Side-chain changes in a minibinder against a DUF3037 domain-containing protein

The target is a DUF3037 domain-containing protein from Spirosomataceae, possibly a single domain of it. The site considered here spans helices, strands and loops, and mixes charged, polar and hydrophobic side chains. Every structure and every effect on binding described below is computed rather than measured.

Target sequence: MKKYQYQVLRYVHDQFTGEFVNVGVVVYSPQESFLKAAVCQRFNRITSLFPAANWRFISKLVKSFERSILSYSNRHQLEYETPDTLLSITKTILPPDDSALVLTEVRFGIDIDMESALRGLFDSLVDRYISSNEQSLSDDDVWRKKYKSYFDQYKITEKLVPHNVDTKNDTIKFDKAWKNEIWHFYQPISFDLQNNESIKNKVYRWSGILREMDTALEKVHITFMAILPKHQEKMYDFITHALDTDSESLKVELVQEDEAENLARRISAQMQEHFKNN

Starting minibinder, 68 residues: DDMTYEELMDEAADVIDKLEETDDIEYYERAMDLLTRLIEKAGEEEQYNLRRIRAQVRHYYEFRIGNR

This is the structural model for those sequences.
Amino acid sequence: MKKYQYQVLRYVHDQFTGEFVNVGVVVYSPQESFLKAAVCQRFNRITSLFPAANWRFISKLVKSFERSILSYSNRHQLEYETPDTLLSITKTILPPDDSALVLTEVRFGIDIDMESALRGLFDSLVDRYISSNEQSLSDDDVWRKKYKSYFDQYKITEKLVPHNVDTKNDTIKFDKAWKNEIWHFYQPISFDLQNNESIKNKVYRWSGILREMDTALEKVHITFMAILPKHQEKMYDFITHALDTDSESLKVELVQEDEAENLARRISAQMQEHFKNN
Amino acid sequence: DDMTYEELMDEAADVIDKLEETDDIEYYERAMDLLTRLIEKAGEEEQYNLRRIRAQVRHYYEFRIGNR
């Protein structure tokens, strides 16, 4: 069990009201020879809370702080000097001034290891404020709010099981699957996200998963049960083209929420035909 | 409570180290008490990590002793 010091990096929007957002954490353990910062990578929450905030400038400042901590850490290992307090380090990197970035007082903790301490502090103090806006409707919200009632009505839900697909480099889990001669997967997916960058990143991630799925030995049909971005025809075309990938072993279908009952009827008919003959 | 937050941290760190060395139930029970008292005194910022540590110590003891 190891002791550490930490400080929280804050963006202060209005010095008179004290309105702030946590944007990073720095952890120091001289005993463990550990000095590292974790800083936010996405600023959508900050611009949502403070529309006038210059997020590009804030991004530069937090990345500069992270780099300065890393640079100091590398010199510290080579120089045999061990400052007693984190404050003596951070005062040289981020001196008190009129800047929009401030550090909290030094605080203390114990943990099993310093990477876990840093990650836990970041996730609880920084990431929970930032990441929640990137998925304004979760994939599970799409299922629960748009598709589940129809799947329940047609008695599809009770026949679905989790299934893992083994691929060349991965094992990919789907929560909603059934099999006739091939595996059928029903994947809820939300593209009702705060900004186009979040949508693009989700599309790229799924395009990569589908590329890996093409290396599977079994034949698979994936139906994406989607919510698409409203009033964004160009983004709709991007999503549909990126996910419209077929091969000998992989078929992909994209369904919108207004098609949810028709999808449920089609699945029910397929299931009835399969179980009737088997 | 007569112990400060820092005194509780120091004692918990020492007791958990002794638990890992000895697998003694007395050190487990002491560690769980100290971690619970730390959580009660902790600010909101420390709560997440302290609760995770308490869960990890409980898991270590239950699986190590349950497998002996």

Each mutant is made from the template, meaning the best design so far. Residues belong to the binder unless identified as the target's.

The first mutant carries M9→L and D10→T in helix 1. The starting design has no reliable pose, so the old residues have no assignable contacts. Applied to it, the pair is predicted to favor binding, and the mutant becomes the template. L9 rests on target strand residues F108, G109 and I110, and T10 hydrogen-bonds to target K3. Leucine plausibly suits this hydrophobic patch, although either change could account for the gain.

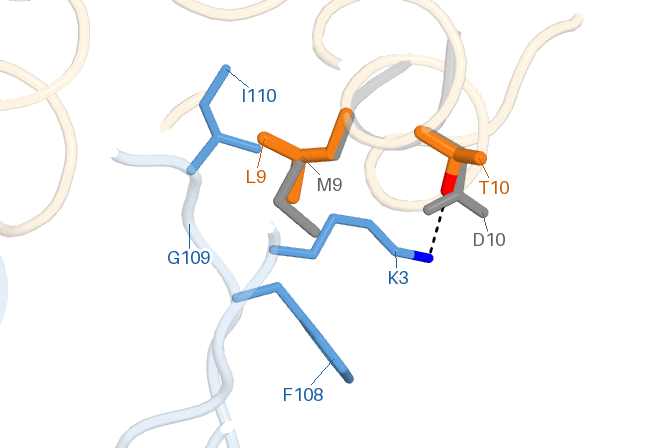
M9→L and D10→T beside target K3, F108, G109 and I110, with the old binder overlaid on the new pose, old side chains gray, new ones orange and target residues blue. Each close-up shows one of several predicted models, with close polar atoms joined by dashes; the text goes by what most predictions agree on, which may be fewer bonds.

Y5→F alters a residue that grazes target F108, and the accompanying E44→P alters a helix 3 residue with no stable target contact. The variant is predicted to bind about as well, and the template stays. The pose shifts, but F5 still only grazes F108 and P44 gains no partner, suggesting that neither position contributes much.

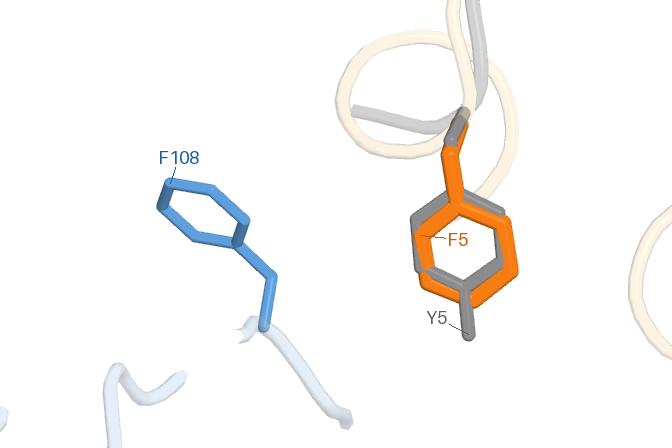
Y5→F beside target F108, with the old binder overlaid on the new pose.

E46→Q and I53→W both lie in helix 3, where E46 hydrogen-bonds to and leans on target Y6, and I53 contacts target M1 and I110. For this binder, modelled association is disfavored relative to the template, and the changes are dropped. No reliable pose remains to explain why. Tryptophan may be too bulky here, but losing the charge at 46 could also matter.

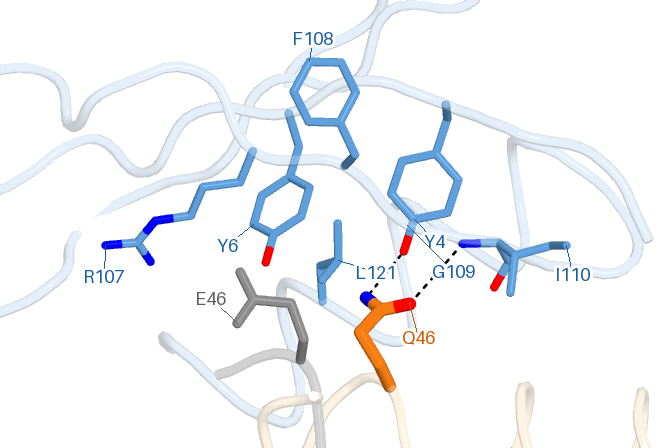
E46→Q among target residues including Y4, Y6, R107 and L121.

E45→D shortens a helix 3 side chain that forms salt bridges with target R10 and R107 and touches target L125. Relative to the template, predicted binding improves, and D45 is kept. In a shifted pose it retains target R107 and L125 but not R10, while E46 stops packing against target Y6. These losses do not explain the gain; perhaps the shorter acid lets the helix sit more comfortably.

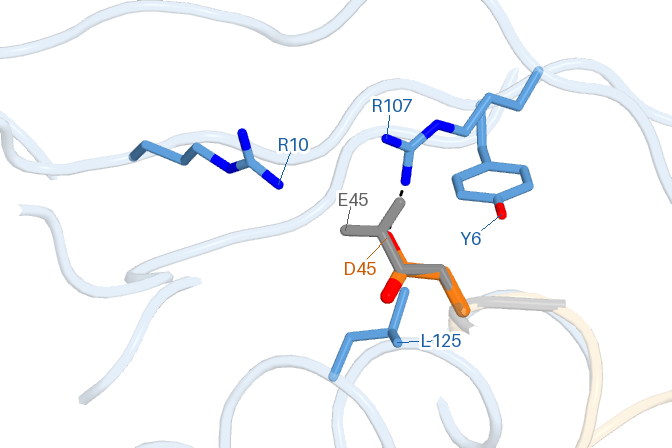
E45→D with target Y6, R10, R107 and L125, the old binder superposed on the new pose.

Farther along helix 3, Q56→M is paired with F63→N. Q56 only brushes target I112, and F63 has no lasting contact. Together the changes favor computed binding, and both are carried forward. M56 packs against target I112, N63 stays free, and D45 and E46 now pack against target R107 and Y6, respectively. A better hydrophobic match to the isoleucine is a likely reason, though M56 is not tested alone.

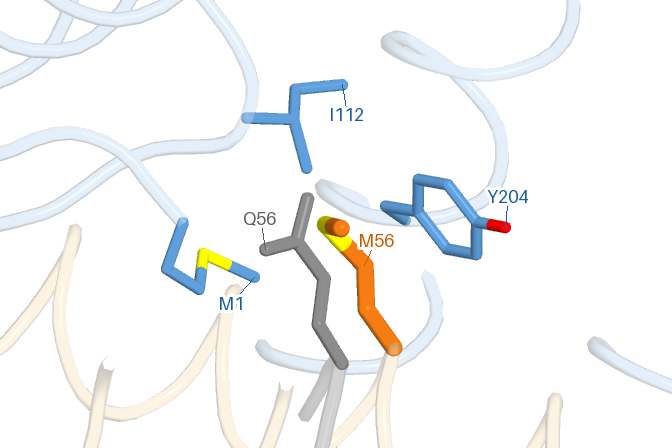
Q56→M with target M1, I112 and Y204.

In helix 1, Y5→T replaces the ring that skims target F108, and I16→S replaces a side chain lying against target M1. This variant is expected to bind the target better and becomes the template. T5 makes no stable contact, while S16 stays against target M1 and hydrogen-bonds to its backbone. The pose shifts, bringing A13 onto target K3 and L35 onto target M1, and D17 trades a hydrogen bond to the M1 backbone for a salt bridge with target K2. Closer engagement of the target's N-terminal residues may outweigh the packing that E6 loses at target F108 and D45 at target R107.

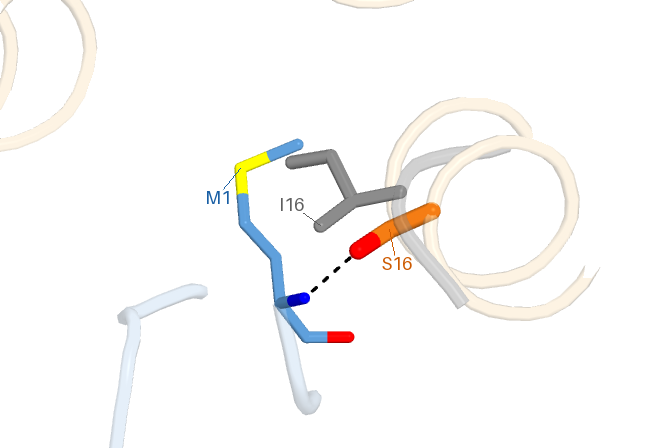
I16→S beside target M1, with the old binder overlaid on the new pose.

Y48→M and H59→K replace two rings in helix 3. Y48 lies against target S124, R128 and R205, and H59 against target Y204. For the binder carrying both, predicted association is strongly disfavored, and the template is retained. Neither new residue holds a contact, the pose moves, and A13, T36 and D45 also lose interactions. Flat rings probably offer arginine and tyrosine a surface that these flexible chains do not.

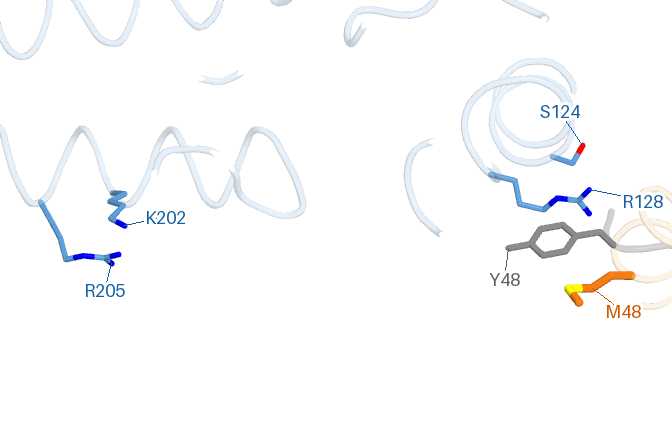
Y48→M with target S124, R128, K202 and R205.

N63→E adds a charge at a helix 3 position with no persistent target contact. Computed binding is essentially unchanged, and N63 remains. E63 also finds no partner, consistent with a position outside the interface, although R51 gains packing against target D170.

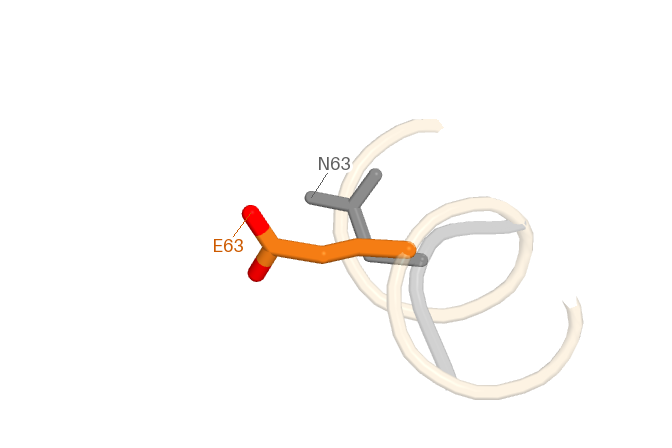
N63→E, with no target residue near enough to draw.

Y48→E and H59→M revisit the tyrosine lying on target S124, R128 and R205 and the histidine on target Y204. Applied to the template, they are predicted to disfavor binding and are not kept. E48 touches only target R205, M59 preserves the contact with target Y204, and T36, D45 and R51 lose interactions. An acid near the arginines does not appear to replace the broad packing of tyrosine, though the change at 59 may share the cost.

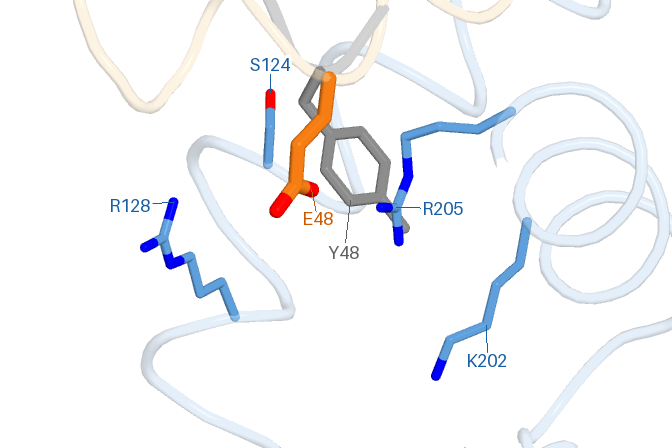
Y48→E with target S124, R128, K202 and R205.

L35→F in helix 2 comes with N49→F in helix 3. L35 touches target M1, while N49 sits on target G120 and hydrogen-bonds to its backbone and to target S124. The variant binds worse in the model and is set aside. In a shifted pose, F35 meets target I110 and F49 meets target L121, S124 and L125. The hydrogen bonds of positions 49 and 16 disappear, as does the D17 salt bridge, so the added hydrophobic bulk seems not to repay the lost polar pairing.

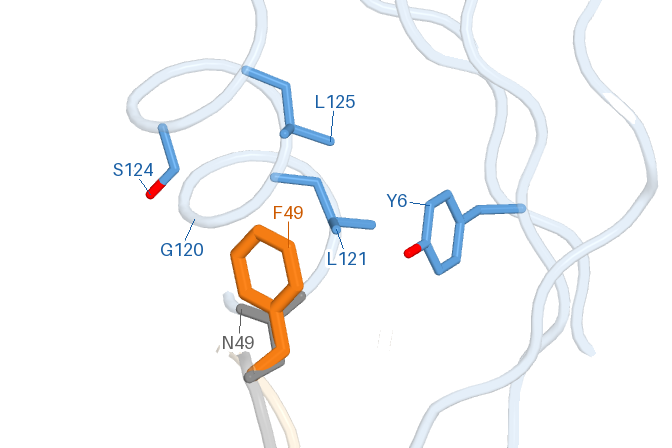
N49→F with target Y6, G120, L121, S124 and L125, the old binder superposed on the new pose.

R58→E reverses a charge in helix 3. R58 forms a salt bridge with target E212 and packs against target R211 despite their like charges. For this mutant, computed association is disfavored relative to the template, so R58 stays. E58 scarcely reaches target R211, and D45, Y48 and R51 lose contacts. The bridge and packing of arginine apparently count for more than relief of the repulsion.

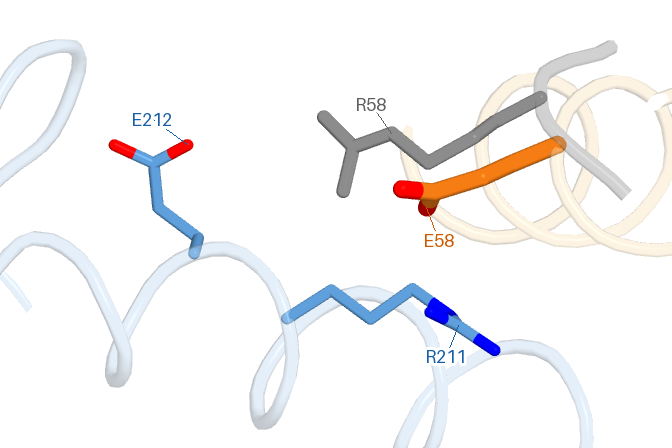
R58→E with target R211 and E212.

R52→Y and R58→W exchange two helix 3 arginines for aromatics. R52 forms a salt bridge with target D111 and lies along target N201 and R205, while R58 engages target R211 and E212. Predicted binding deteriorates sharply, and neither change is kept. Without a dependable pose the cause is uncertain, but removing the partners of both target acids is a plausible one.

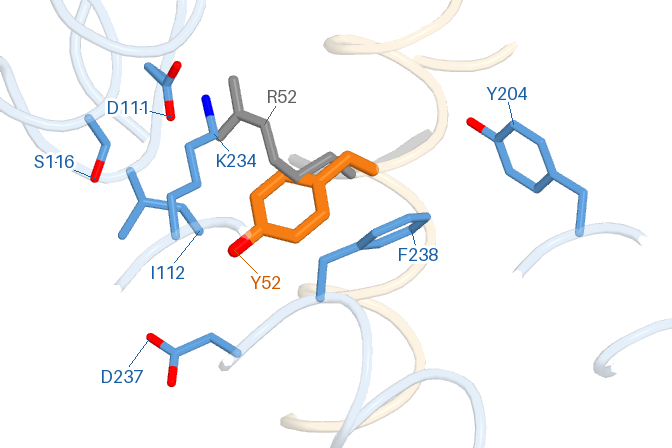
R52→Y among target residues including D111, I112, S116 and Y204.

D17→Y replaces the helix 1 acid paired with target K2, and N49→Q lengthens the amide bonded to target G120 and S124. In the model these changes strongly disfavor binding, and the template stands. Y17 has no stable contact. Q49 keeps target G120 but loses S124, and nearby Y48 and R51 also lose contacts. Both the missing salt bridge and an overlong amide may contribute.

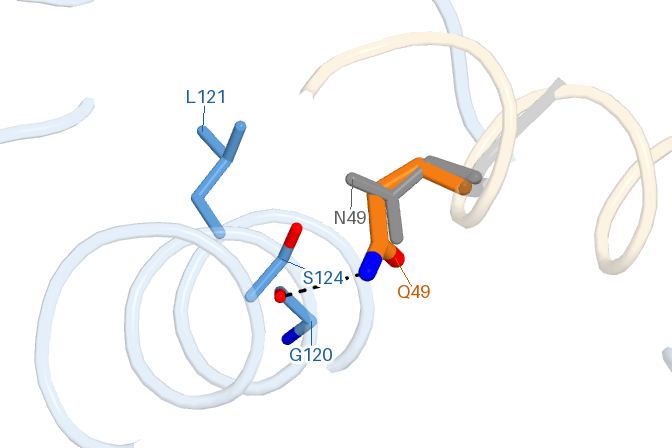
N49→Q with target G120, L121 and S124.

M3→L, in a loop, and E40→A, in helix 2, alter residues that make no sustained contact with the target. The variant is predicted to bind better, and both changes are kept. Neither new residue engages the target, so the contacts leave this gain unexplained.

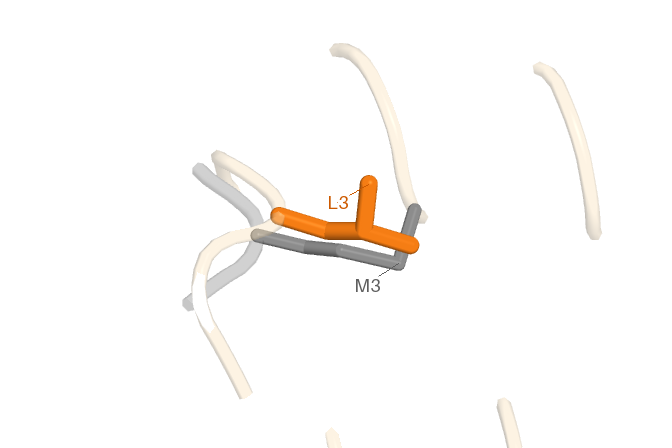
M3→L, with no target residue near enough to draw.

This mutant is the best design overall, with a confidently modelled interface and far better predicted binding than the start. It carries M3→L, Y5→T, M9→L, D10→T, I16→S, E40→A, E45→D, Q56→M and F63→N.

Final sequence: DDLTTEELLTEAADVSDKLEETDDIEYYERAMDLLTRLIAKAGEDEQYNLRRIRAMVRHYYENRIGNR

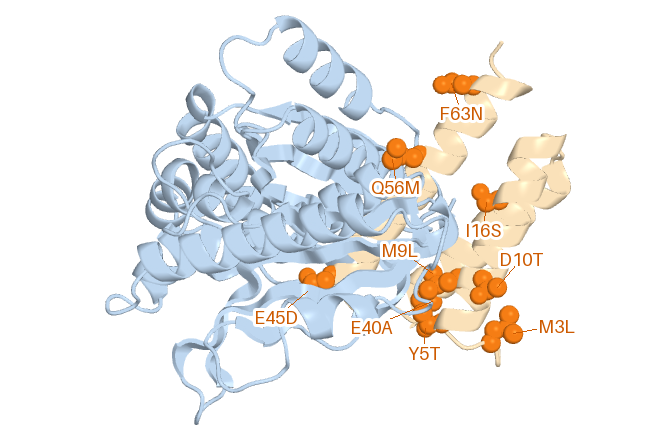
The final complex, with the target pale blue, the binder pale orange and side chains that differ from the start as orange spheres.

The predictions favor a helix 1 that places leucine at 9 on target F108, G109 and I110, small hydroxyl side chains at 10 and 16 against target K3 and M1, and an acid at 17 beside target K2. Helix 3 carries most of the interface. There they favor a short acid at 45, which ends up beside target L125, R128 and Y129, rings at 48 and 59, asparagine at 49, and moderately sized hydrophobic residues at 53 and 56. Arginines at 52 and 58 pair with target D111 and E212. R51 and R54 bridge to target D170 and E62 to target R211, though none of these is varied.

The predictions argue against reversing the charge at 58. Less certainly, because the changes come in pairs, they also argue against removing the rings at 48 and 59, lengthening N49, or introducing aromatics at 17, 35, 49, 52, 53 or 58.